How can a small protein grip a surface where aromatic rings, glycine-rich backbone and charges of both signs lie side by side? Nonpolar groups gain from being buried, while polar ones need new partners for the water they give up. That is the problem at this site on a glyoxalase from Burkholderiaceae, and the candidate is an 87-residue minibinder that meets it with two helices and a loop. Nothing here has been measured: every structure and every effect on binding is a computed prediction.

Target sequence: MSQSALRIFVLNVPEFASLTEAARRLPACRLSDVGDYTVIASDEPVEFGRRALGLKPAVWYGLFTGGLDGRIERFDRDIVRIVPRDAAAQ

Starting binder sequence: GLILRYIVPRDAKSIFRARLEIEKDLEENGISEDIVDDVLKLFFQKLREAVGLPGPFPPKNDVLDITVRVTPDSIEVTVEVNPSPNQ

In silico complex, binder last:
């Protein structure tokens, strides 16, 4: 019962640099460059805090502009939690 | 109330520029930062509802028809996906 890794396609613009830097420090995250994106991949749920990343809400709310292969479990003003698309057990 | 409308190609760079343009237009019309943030939150929610969250390569033939309406009592954002006009 394997599931696909989540993948976040983060636009390579300066406004998102802190997100990709934070993801590089997470052991579960694998980063790669694909065209205009930094792709953050993980087999496990990932969570980021807006204030910890230093992002204005205007920037934060657009973090999925490049796309997401996964499911948003929580995305409010302060916390985002992303899970693999089909994370159900069995 | 303030009504703004945008026709935007459905690609990540165009959407990024649209966010900048919406933000600028609201600010130039005297809309407070907190309300601008709420408009952008709603815009990205409506965008995800309209186009989903597949990977970075949706069809580029579509355009997004975005309407932003701000009144003293409410914020309304619509995002509709339309085919590009034939050229």
């Amino acid at each position: 019962m394997s599931q696909s890794a989540l993948r976040i396609f983060v636009l390579n613009v300066p406004e998102f640099a802190s997100l990709t830097e934070a993801a590089r420090r997470l052991p579960a995250c694998r980063l790669s460059d694909v065209g205009d994106y930094t792709v953050i991949a993980s087999d496990e749920p990932v969570e980021f805090g807006r204030r910890a990343l230093g992002l204005k809400p205007a920037v934060w709310y657009g973090l999925f502009t490049g796309g997401l292969d996964g499911r948003i479990e929580r995305f409010d003003r302060d916390i985002v939690r992303i899970v693999p698309r089909d994370a159900a057990a069995q | 109330g303030l009504i703004l409308r945008y026709i935007v190609p459905r690609d990540a760079k165009s959407i990024f520029r649209a966010r900048l343009e919406i933000e600028k237009d609201l600010e130039e019309n005297g809309i407070s930062e907190d309300i601008v943030d709420d408009v952008l939150k709603l815009f990205f929610q409506k965008l995800r509802e309209a186009v989903g969250l597949p990977g970075p390569f949706p069809p580029k033939n579509d355009v997004l028809d975005i309407t932003v309406r701000v009144t003293p009592d409410s914020i309304e954002v619509t995002v509709e996906v339309n085919p590009s006009p034939n050229q």

Each step makes one replacement in the baseline, meaning the best design so far, and is compared with it.

Is the binder predicted to improve with D34N? It appears not; little changes, and D34 stays. This position on the binder's second helix only grazes the target's R77, whether it holds an aspartate or a neutral asparagine. So marginal a contact probably gains little from the charge.

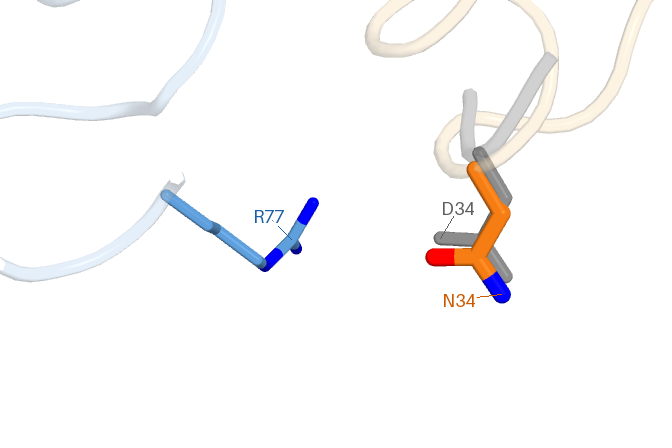
D34N near the target's R77, with the old side chain in gray, the new one in orange and the target in blue. These views use one predicted model apiece and draw its polar contacts as dashes; only those that persist from model to model count as bonds in the text.

Is the L40R variant expected to bind worse than the baseline? Yes, far worse, so L40 remains. On the second helix, leucine rests against the target's A58, whereas arginine lies against P57 and Y61. The surrounding contacts rearrange: the binder's R17 takes over from R19 in pairing with the target's E15, and the binder's E23 loses its salt bridge to the target's K56. A long, charged side chain in this nonpolar spot seems to unsettle both binder helices.

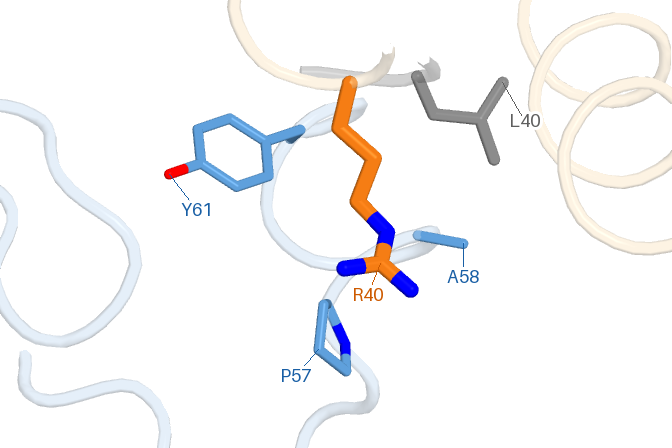
L40R with the target's P57, A58 and Y61.

Does P85A leave predicted binding better or worse? Neither; it looks about equal, and the baseline stands. The position lies in a loop near the binder's C-terminus, where neither proline nor alanine makes lasting contact with the target.

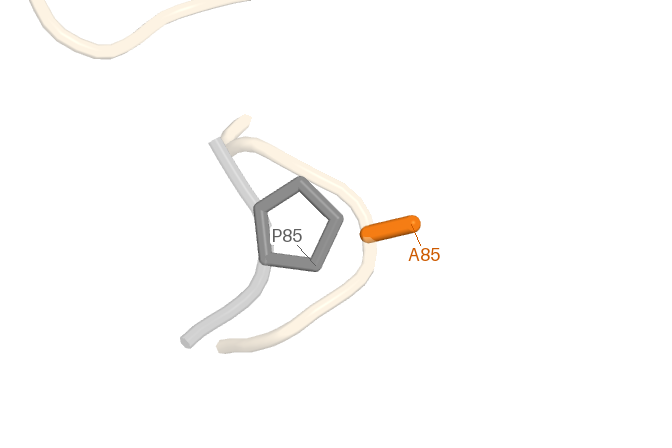
P85A, with no target residue near enough to show.

If K41E goes into the binder, is the modelled complex more or less stable? Less stable, and K41 is retained. This second-helix lysine lies against the target's Y61. Glutamate keeps that contact, adds a hydrogen bond to it and forms a salt bridge with the target's R77, but the binder's D37 loses its own bridge to R77. The two acids may be competing for one partner, so a new interaction need not be a net gain.

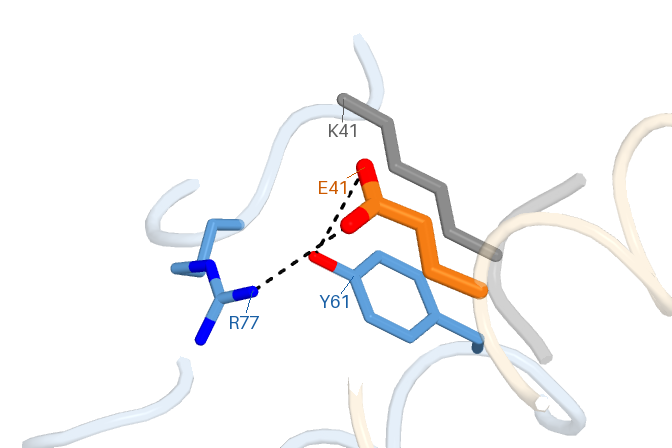
K41E with the target's Y61 and R77.

Does K41L improve the binder? It appears not; predicted binding worsens, and the replacement is dropped. Leucine touches the target's Y61 just as lysine does, so the contacts do not explain the loss. Simply making this position more hydrophobic does not seem to help.

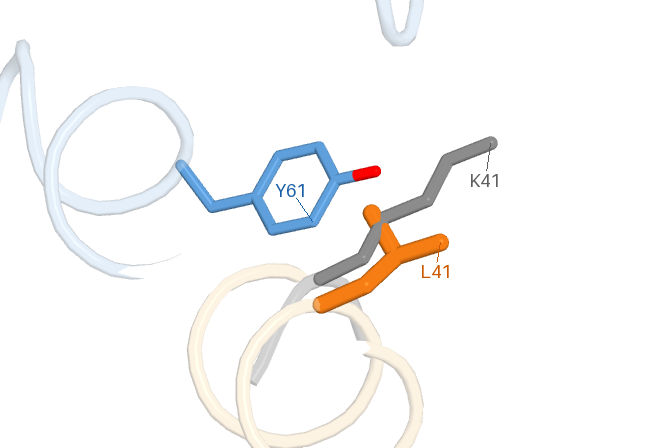
K41L beside the target's Y61.

Is the R48F variant a weaker binder than the baseline? No, the two are predicted to be comparable, and R48 stays. Arginine, on the second helix, leans on the target's F75, while phenylalanine settles against F64 and T65. One patch of contact is apparently traded for another of similar worth.

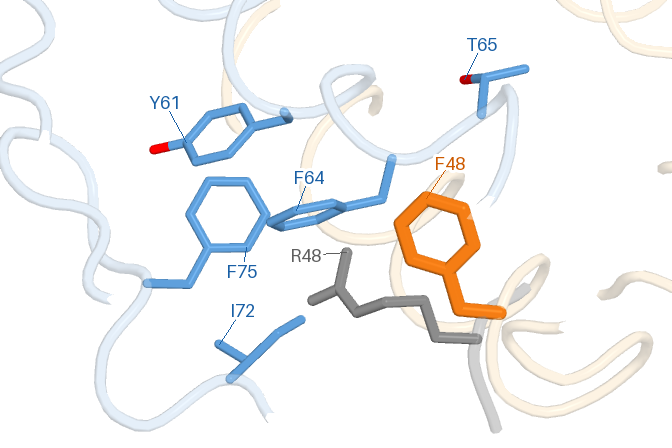
R48F among the target's Y61, F64, T65, I72 and F75.

Is computed binding better or worse with A12V? Worse, so alanine is kept. A12 sits on the binder's first helix, against the target's Y37 and T65. Valine holds on to Y37 but exchanges T65 for L11, and the neighbouring binder residue K13 no longer nestles against the target's D36. The branched side chain may need more room than this close approach allows.

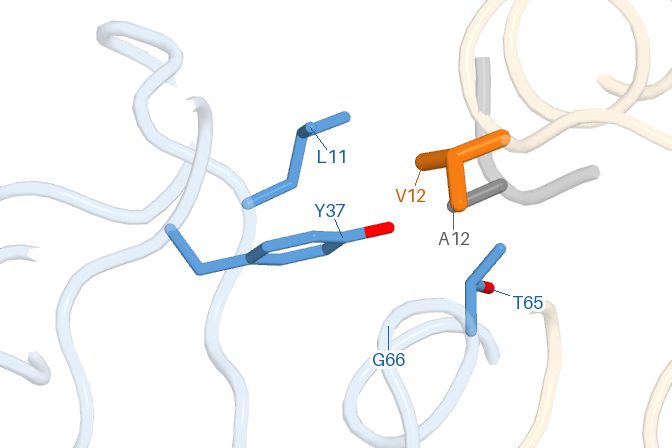
A12V with the target's L11, Y37, T65 and G66.

Would K41Y make the complex more or less stable? It is predicted to be about equally stable, leaving the baseline unchanged. Tyrosine preserves the contact with the target's Y61. Its flat ring and polar tip may stand in for lysine's slender chain and charged end better than leucine does.

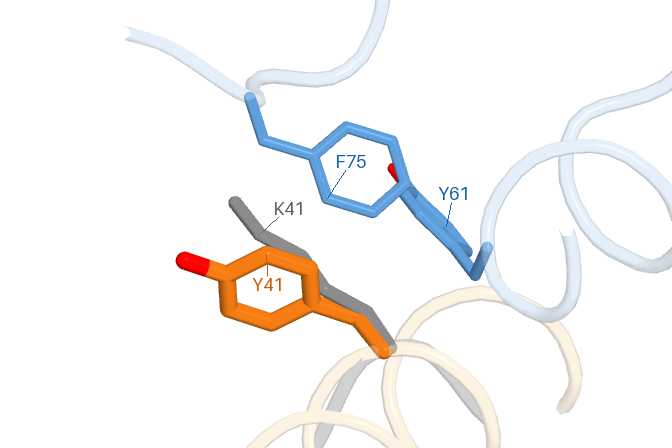
K41Y with the target's Y61 and F75.

Is the binder helped by A12T? It appears not; modelled binding is weaker, and A12 remains. Threonine touches the target's L11, Y37, T65 and G66, and hydrogen bonds to Y37 and the backbone of T65. That is a richer set of contacts than alanine makes, but threonine is shaped much like valine, and the cost of fitting it in probably outweighs the new bonds.

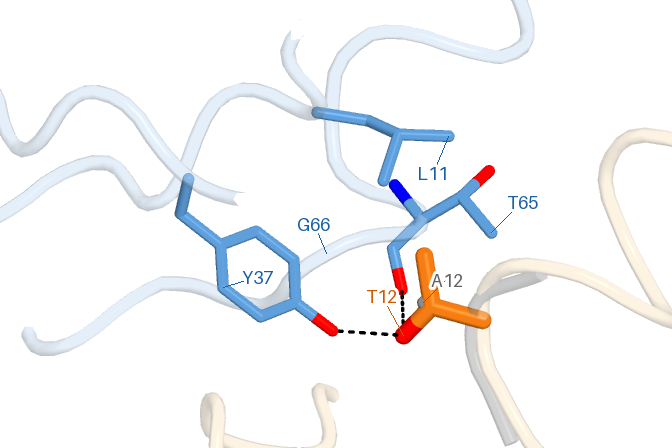
A12T with the target's L11, Y37, T65 and G66.

Is the A12Y variant predicted to bind worse than the baseline? Yes, by a large margin, and it is set aside. Tyrosine reaches the target's L11, T65 and G66 but gives up alanine's contact with Y37, and the binder's K13 again loses its close fit against the target's D36. A heavier penalty for a much larger side chain suggests crowding.

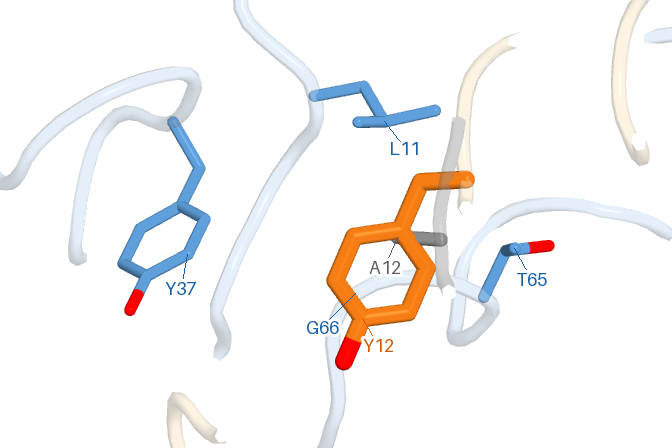
A12Y with the target's L11, Y37, T65 and G66.

Does G55A leave the binder holding the target better or worse? Better, by prediction, and this variant becomes the baseline. Glycine in this binder loop only skims the target's F9, G66 and L68, whereas alanine sits firmly against F9, L68 and D69. The added methyl group plausibly fills a gap beside nonpolar side chains. Alanine also restricts the backbone more than glycine, which may help hold the loop in place.

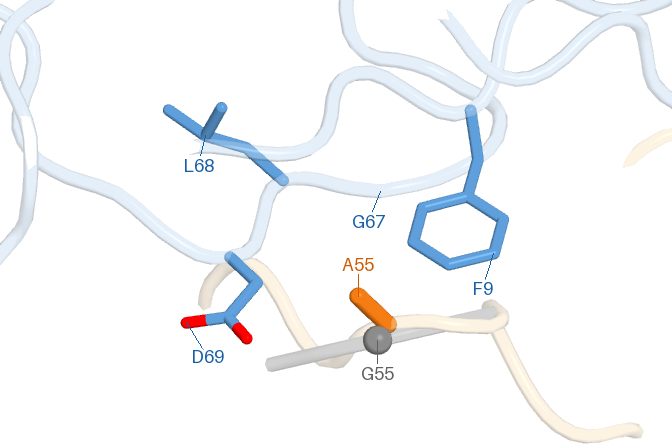
G55A with the target's F9, G67, L68 and D69.

If P54S joins G55A, is the complex expected to be more or less stable? About equally stable, so P54 stays. Proline and serine both merely brush the target's loop around G67 and L68. Next door, the binder's L53 swaps its packing against L68 for a hydrogen bond between their backbones, seemingly an even exchange.

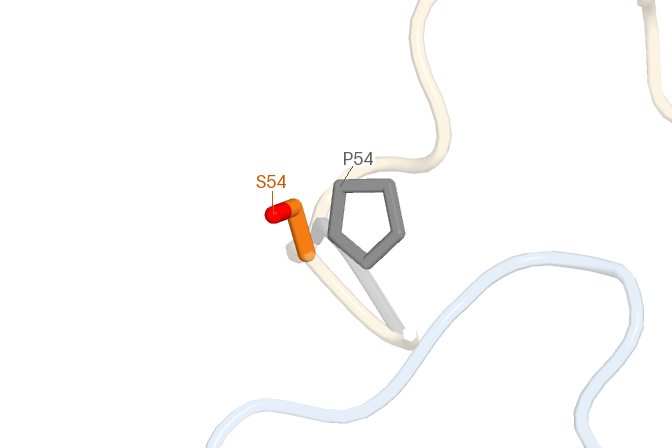
P54S, with no target residue close enough to be drawn.

Does A12M improve on the baseline? It appears not; predicted binding falls sharply, and alanine remains. In this baseline, A12 touches the target's L11, Y37 and T65. Methionine keeps those partners and adds G66, yet the binder's K13 once more loses its packing against the target's D36. Even a flexible side chain seems too bulky here.

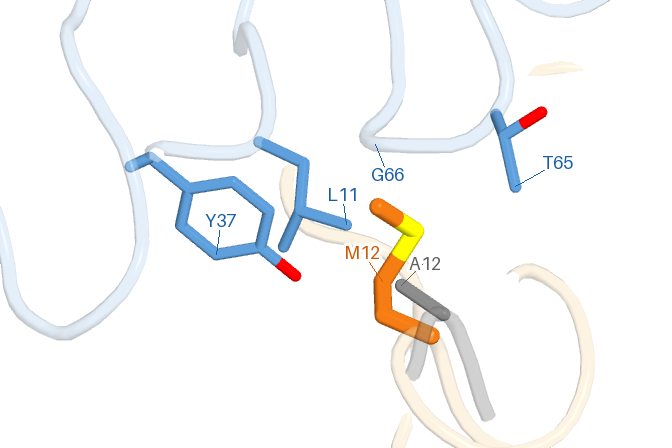
A12M with the target's L11, Y37, T65 and G66.

Is the I15M variant worse at binding than the baseline? No, their computed binding is comparable, and I15 is kept. Either side chain on the first helix rests on the target's T65. Elsewhere, the binder's F16 gains contact with the target's F16 and G62, while the binder's L53 parts from the target's I72. These shifts may roughly cancel.

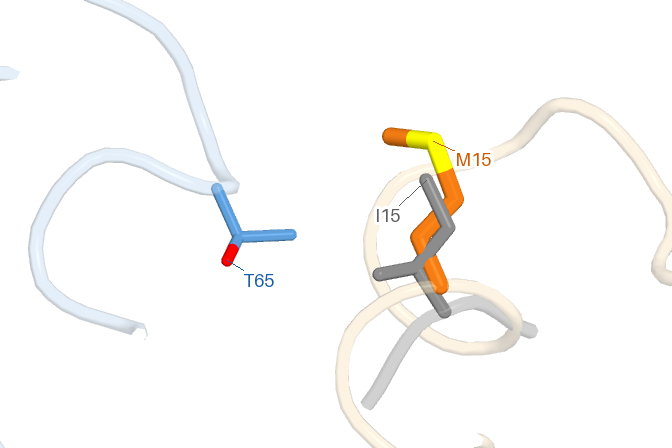
I15M beside the target's T65.

Is binding predicted to be better or worse after K41I? Much worse, so lysine stays. Isoleucine still touches the target's Y61, but salt bridges are lost between binder E23 and target K56, and between binder D37 and target R77. The binder's R19 also moves away from the like-charged K56, evidently too little relief to compensate. Branching close to the backbone may disturb how the helices sit on the target.

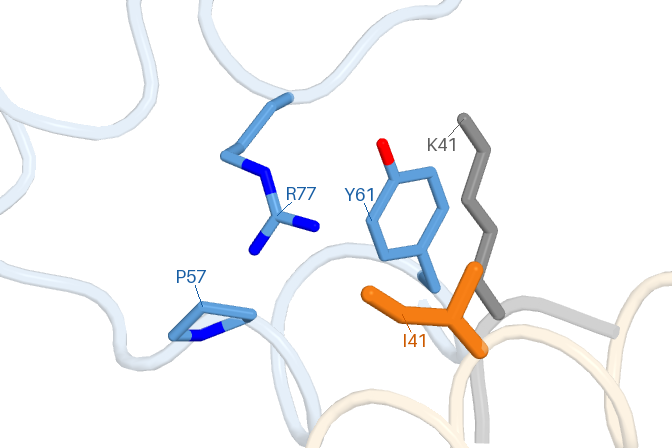
K41I with the target's P57, Y61 and R77.

With F44V in the binder, would the modelled complex be more or less stable? More stable, and the replacement joins G55A in the baseline. Phenylalanine on the second helix contacts the target's Y61 and G62, and valine keeps only Y61. However, the binder's F16 now reaches the target's F16 and V59, and the binder's R19 leaves the positive charge of the target's K56 and hydrogen bonds to the backbone of Y61. The binder's R48 and L53 lose touch with the target's F75 and I72, respectively. The smaller side chain may let the first helix seat itself better, repaying those losses.

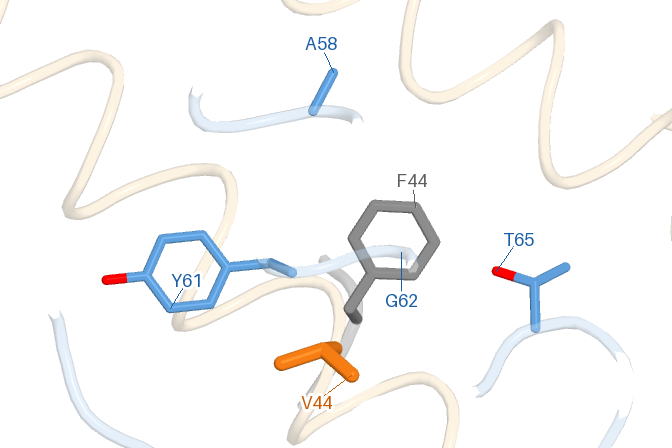
F44V with the target's A58, Y61, G62 and T65.

Which design ranks best overall? The one carrying G55A+F44V, which is predicted to bind better than the start and has a confidently modelled interface.

Its sequence: GLILRYIVPRDAKSIFRARLEIEKDLEENGISEDIVDDVLKLFVQKLREAVGLPAPFPPKNDVLDITVRVTPDSIEVTVEVNPSPNQ

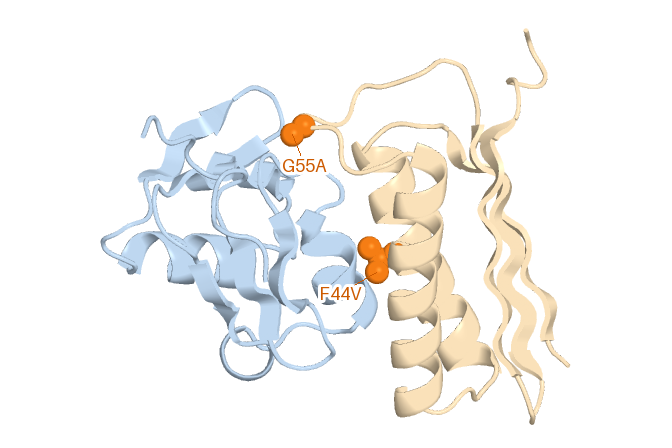
The whole final complex, with the target in pale blue, the binder in pale orange and the side chains from G55A+F44V as orange spheres.

What, then, does this target want from a binder? On the first helix, the predictions favor a very small side chain at position 12, where alanine outranks valine and threonine and far outranks methionine and tyrosine. Isoleucine or methionine serves at 15. The binder's aromatic F16 covers the target's patch around L11, V13 and V59, R19 supplies hydrogen bonds, and K13 pairs with the target's D36, although none of these binder residues is varied here.

On the second helix, the predictions favor nonpolar leucine at 40 against the target's P57 and A58, with lysine or tyrosine at 41 and compact valine at 44 against its Y61. Acidic binder residues border this core: E23 and E27 face the target's K56, and D34, D37 and D38 face its R77. In the binder's loop, alanine is preferred to glycine at 55, joining L53 and P56 in covering the target's F9 and L68. The replacements tried at 34, 48, 54 and 85 make little difference.

The predictions argue against added bulk at 12, arginine at 40, and glutamate, leucine or especially isoleucine at 41. They favor side chains that fit the available space and let their neighbours stay engaged, even over ones that make more contacts of their own.